Scientist: The target is a bacterial Dabb family protein: MAIRHVFLWNVTPDADPVFVLNRLNELPDTIPGALSWTSGAHQGEEGNSGALWQYALVADYPSMEALEAYSDHPFHQQVVEELLPFFADRAVCDFALGEAEASN

The starting nanobody, numbered sequentially along its chain, is: QVQLVESGGGSVQAGGSLRLSCAASGSASWVDLYGWFRQAPGKEREGVAALATGSGSTYYADSVKGRFTVSLDNAKNTVYLQMNSLKPEDTALYYCAARFMPVSIKLEPSKYFYWGQGTQVTVSA

Colleague: All the structures and binding effects here come from computation, not measurement.

Scientist: The binder's P102, in CDR3, only grazes target S71. How does P102A alter recognition?

Colleague: Predicted recognition improves, so the swap is kept. Alanine makes no lasting target contact; perhaps removing proline's ring lets the loop settle better.

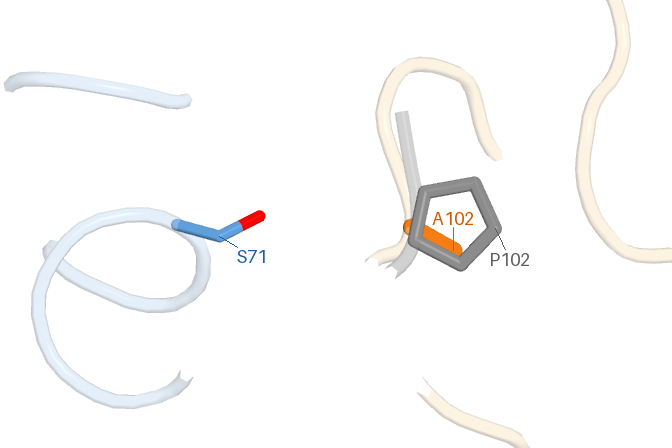
P102A near target S71, with the old side chain gray, the new one orange and target residues blue. Throughout, dashed lines are the polar contacts of just the one model drawn; some don't hold up in repeat predictions, and the text doesn't count them.

Scientist: R99 in CDR3 hydrogen-bonds to target S71, backbone and side chain, and forms a salt bridge with D72. Does R99K push affinity up or down?

Colleague: Down, in the prediction. Lysine keeps the salt bridge and backbone bond but misses the S71 side chain, which may be the cost in this setting.

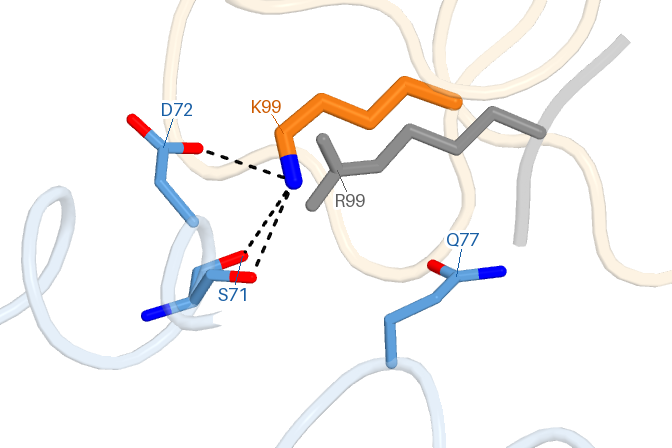
R99K with target S71, D72 and Q77.

Scientist: W30 in CDR1 packs against target L84, F87, A88, D89 and R90, while F100 in CDR3 meets target V80 and L84. Would W30Y with F100L leave binding unaffected?

Colleague: No, predicted binding drops. Leucine keeps both contacts. Tyrosine hydrogen-bonds to the backbone of A88 and D89 but packs only against L84 and D89. That smaller footprint could matter, though either swap might be responsible.

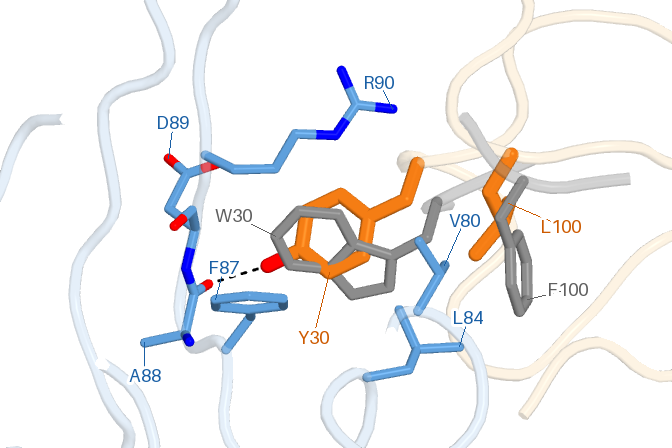
W30Y and F100L with target V80, L84, F87, A88, D89 and R90.

Scientist: How does F100L alone, beside target V80 and L84, alter recognition?

Colleague: Predicted recognition is essentially unchanged, and the swap is not kept. Leucine holds L84 but loses V80, while binder S27 picks up L84. This points to W30Y as the previous mutant's problem.

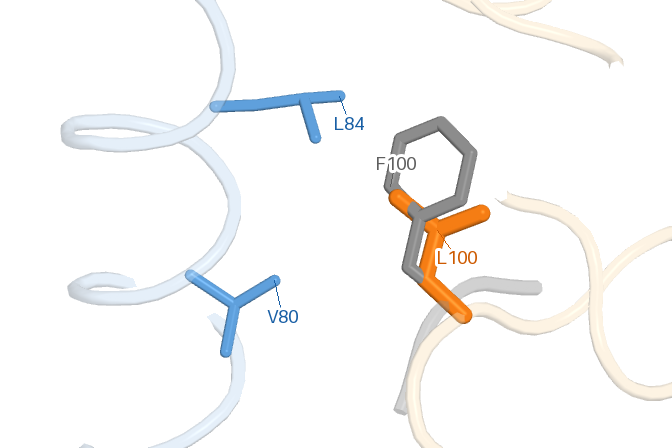
F100L with target V80 and L84.

Scientist: In CDR3, K106 forms a salt bridge with target D72, and Y114 hydrogen-bonds to target E81. Which way do K106L and Y114K together move affinity?

Colleague: Down, as modelled. Leucine only brushes D72, and the new lysine finds no stable partner. Losing both polar links probably hurts, but their shares can't be separated.

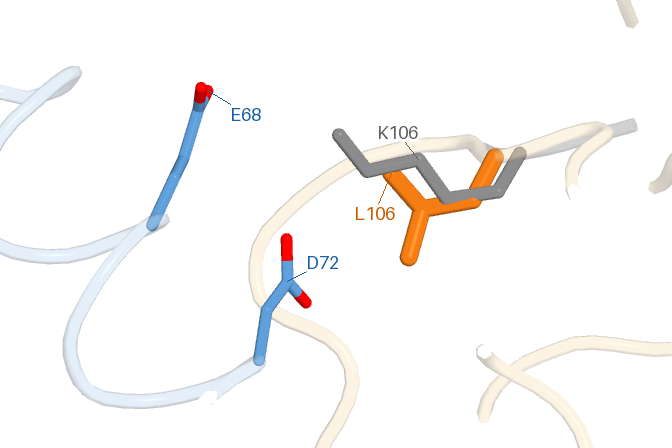
K106L with target E68 and D72.

Scientist: The binder's A102 has no lasting target contact. Is binding indifferent to A102L?

Colleague: No, it is expected to drop. Leucine makes no lasting contact either, so contacts don't explain this. With alanine beating both proline and leucine, the loop may prefer a small residue here.

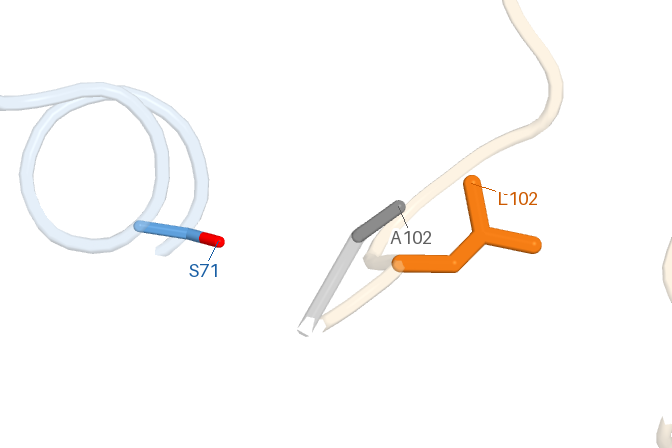
A102L near target S71.

Scientist: F113 in CDR3 rests against target Q77. What does F113Y do to recognition?

Colleague: Predicted recognition barely changes, so phenylalanine stays. Tyrosine rests against Q77 too, and its hydroxyl seems to add nothing.

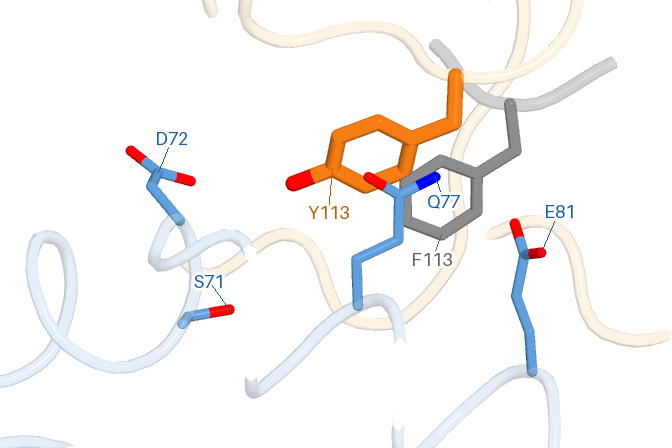
F113Y with target S71, D72, Q77 and E81.

Scientist: Back to binder K106 and its salt bridge with target D72. Does K106V raise or lower affinity?

Colleague: It lowers computed affinity. Valine, short and uncharged, makes no steady target contact. Both hydrophobic replacements lose the bridge, suggesting that this acidic helix favors a positive charge.

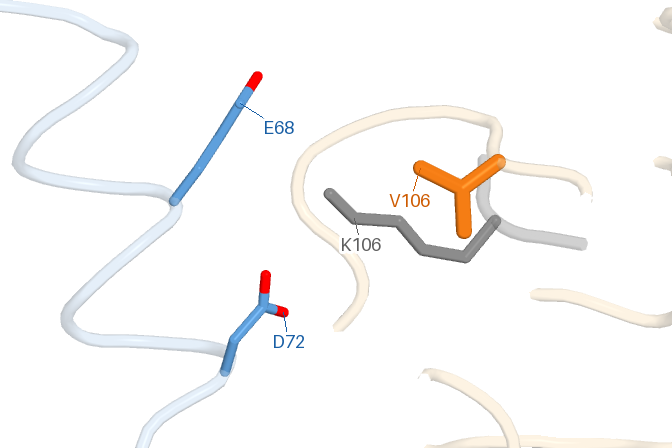
K106V with target E68 and D72.

Scientist: Binder R99 holds target S71 and D72, while S104 in CDR3 skims target E68. Is it true that R99Y with S104G leaves binding unaffected?

Colleague: No, predicted binding falls. Glycine still skims E68, but tyrosine offers just a hydrogen bond to D72. Binder K111 also loses its bridge to D72, and Y114 its bond to target E81. Weaker charge pairing is a plausible cause, though glycine could also loosen the loop.

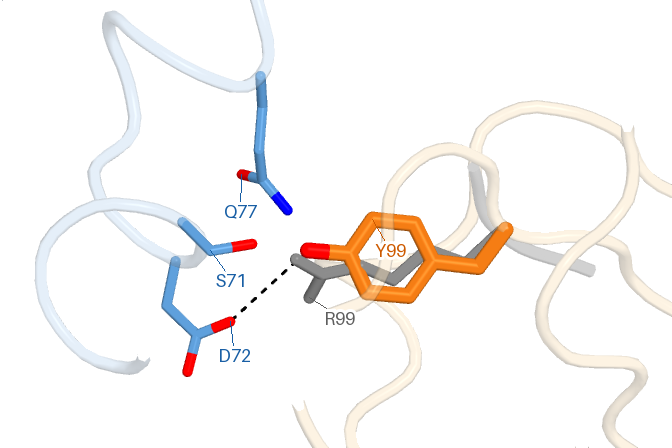
R99Y with target S71, D72 and Q77.

Scientist: D32 in CDR1 forms a salt bridge with target R90. How does D32W, together with S104K at the edge of target E68, alter recognition?

Colleague: Predicted recognition worsens greatly. The mutant has no reliable docked position, so its contacts can't be read. Tryptophan cannot replace the acid's charge, and either larger side chain might crowd the interface.

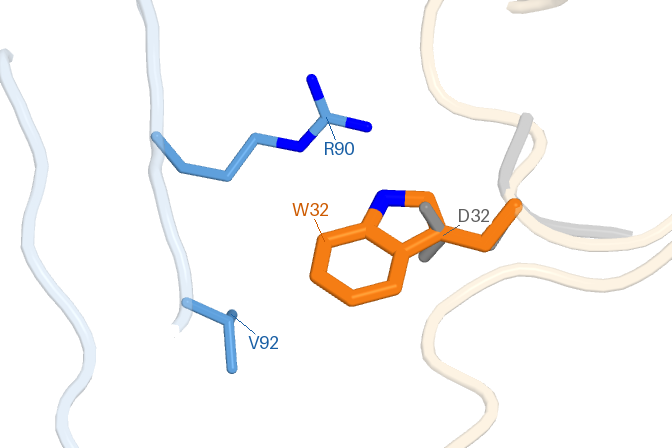
D32W with target R90 and V92.

Scientist: M101 in CDR3 packs against target F7, H76 and V80, and its backbone bonds to S71. What's your view of M101F: affinity up or down?

Colleague: Up, by prediction, and it joins P102A in the best design so far. Phenylalanine keeps F7, V80 and the backbone bond, trading H76 for R90. A rigid aromatic ring probably fills this largely hydrophobic site better.

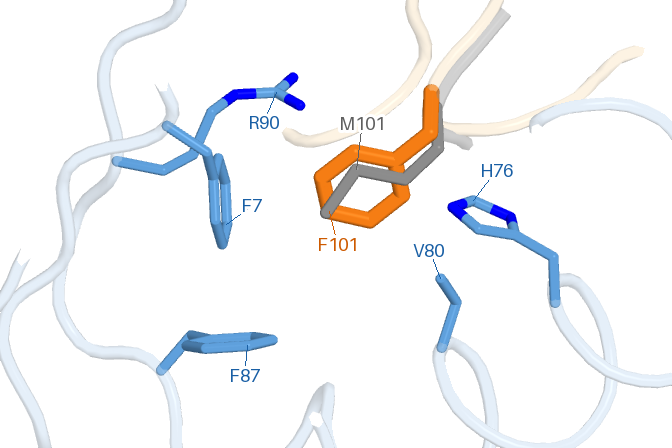
M101F with target F7, H76, V80, F87 and R90.

Scientist: Binder R99 and K111, both in CDR3, form salt bridges with target D72, and R99 also bonds to S71. Would binding be unaffected by R99Y with K111H?

Colleague: No, modelled binding drops sharply. Tyrosine hydrogen-bonds to D72 and the S71 backbone and lies against Q77, while histidine merely packs against D72. Both bridges vanish, which likely outweighs the added packing.

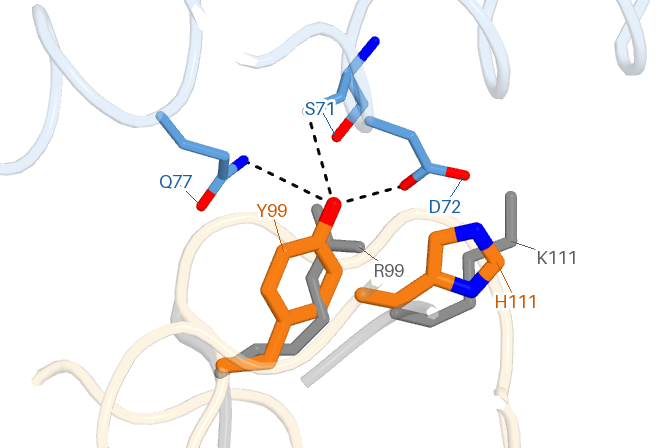
R99Y and K111H with target S71, D72 and Q77.

Scientist: Binder F100 now touches target L84, and Y114 hardly reaches target E81. How do F100L and Y114H together change recognition?

Colleague: Predicted recognition improves, and both are kept. Leucine retains L84, histidine hydrogen-bonds to E81, and binder F101 gains contact with L84. F100L was neutral earlier, which hints at histidine, but position 101 has changed since, so the credit is uncertain.

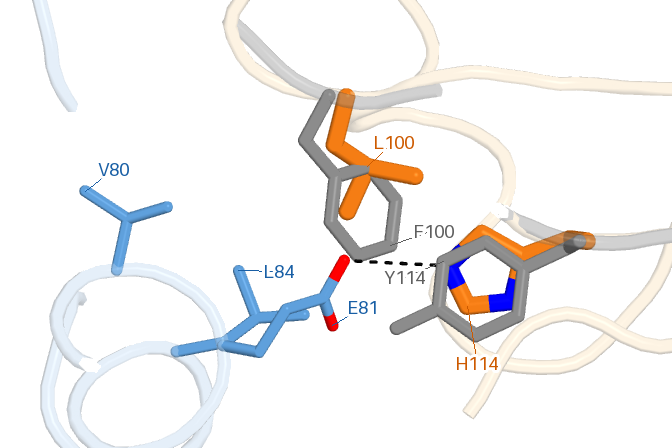
F100L and Y114H with target V80, E81 and L84.

Scientist: Binder R99 still bonds to target S71 and shares D72 with K111. Do R99K and K111S together send affinity up or down?

Colleague: Up, according to the prediction, and both carry forward. Lysine now makes both S71 bonds, keeps the salt bridge and packs against Q77, while serine hydrogen-bonds to D72. R99K alone hurt an earlier design, so context seems to matter; a smaller neighbor may give lysine room.

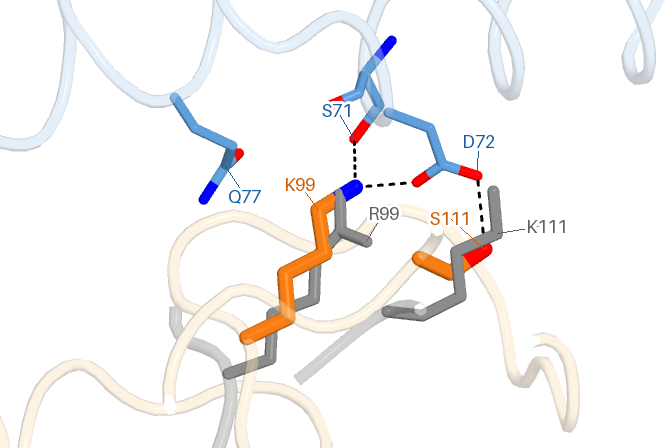
R99K and K111S with target S71, D72 and Q77.

Scientist: Binder F113 now lies against target D72 and Q77. Does F113L leave binding as it is?

Colleague: No, computed binding falls steeply. Leucine touches Q77 and E81 but leaves D72, and binder K99 loses its S71 bonds and Q77 contact. Since tyrosine was tolerated, an aromatic ring here may brace residue 99.

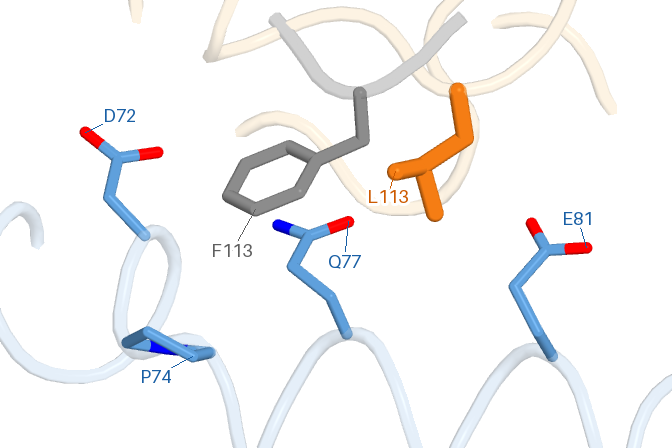
F113L with target D72, P74, Q77 and E81.

Scientist: Binder D32 pairs with target R90, while S110 in CDR3 has no lasting target contact. What do D32G and S110D do to recognition?

Colleague: Predicted recognition becomes far worse. Neither new residue engages the target steadily. The lost R90 bridge is the likeliest cause, although an added acid could also be unwelcome near the target's acidic helix.

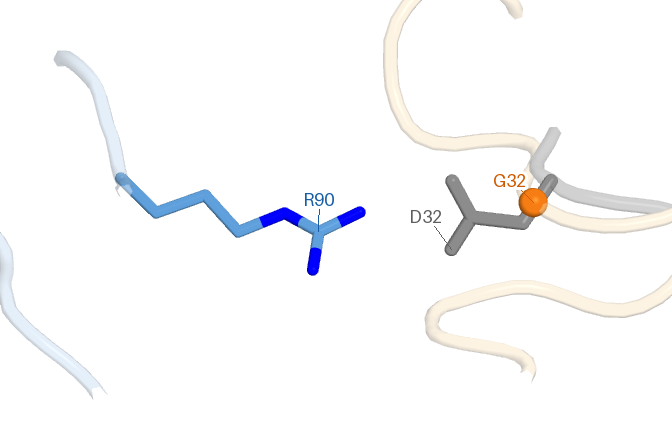
D32G with target R90.

Scientist: Which design comes out best overall?

Colleague: The one carrying R99K, F100L, M101F, P102A, K111S and Y114H. It has a confidently modelled interface and is predicted to bind far better than the start: QVQLVESGGGSVQAGGSLRLSCAASGSASWVDLYGWFRQAPGKEREGVAALATGSGSTYYADSVKGRFTVSLDNAKNTVYLQMNSLKPEDTALYYCAAKLFAVSIKLEPSSYFHWGQGTQVTVSA

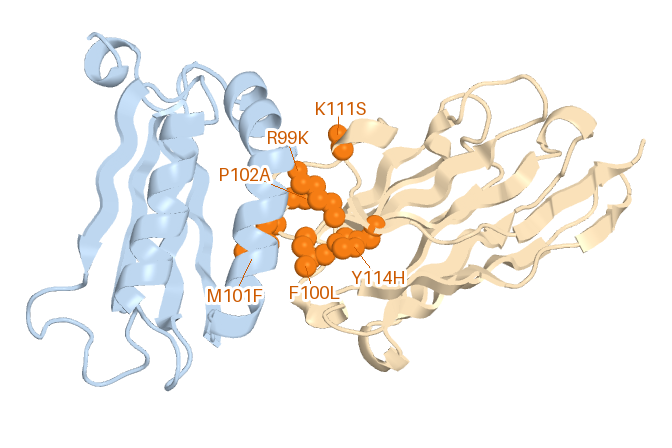
The final complex, with the target pale blue, the binder pale orange and side chains that differ from the start as orange spheres.

Scientist: So what does this target want from a binder?

Colleague: The predictions favor large aromatics on its hydrophobic surface: binder W30 against target L84, F87, D89 and R90, and F101 against target F7, V80, L84, F87 and R90. Beside them, they favor an acid at binder position 32 to pair with R90, though that position was never changed alone.

Along the target's helices, they favor positive charges at binder positions 99 and 106, facing D72 and E68, and hydrogen-bonding residues such as S104, S111 and H114 for target E68, D72 and E81. Binder V103 packs against target L67, position 113 suits an aromatic ring, and position 102 suits alanine.

They argue against shrinking the binder's aromatics at 30 or 113, adding bulk at 102, or removing the charges at 32, 99 or 106. Some swaps depend on their neighbors, as R99K suggests, so one that disappoints alone can still belong in a better combination.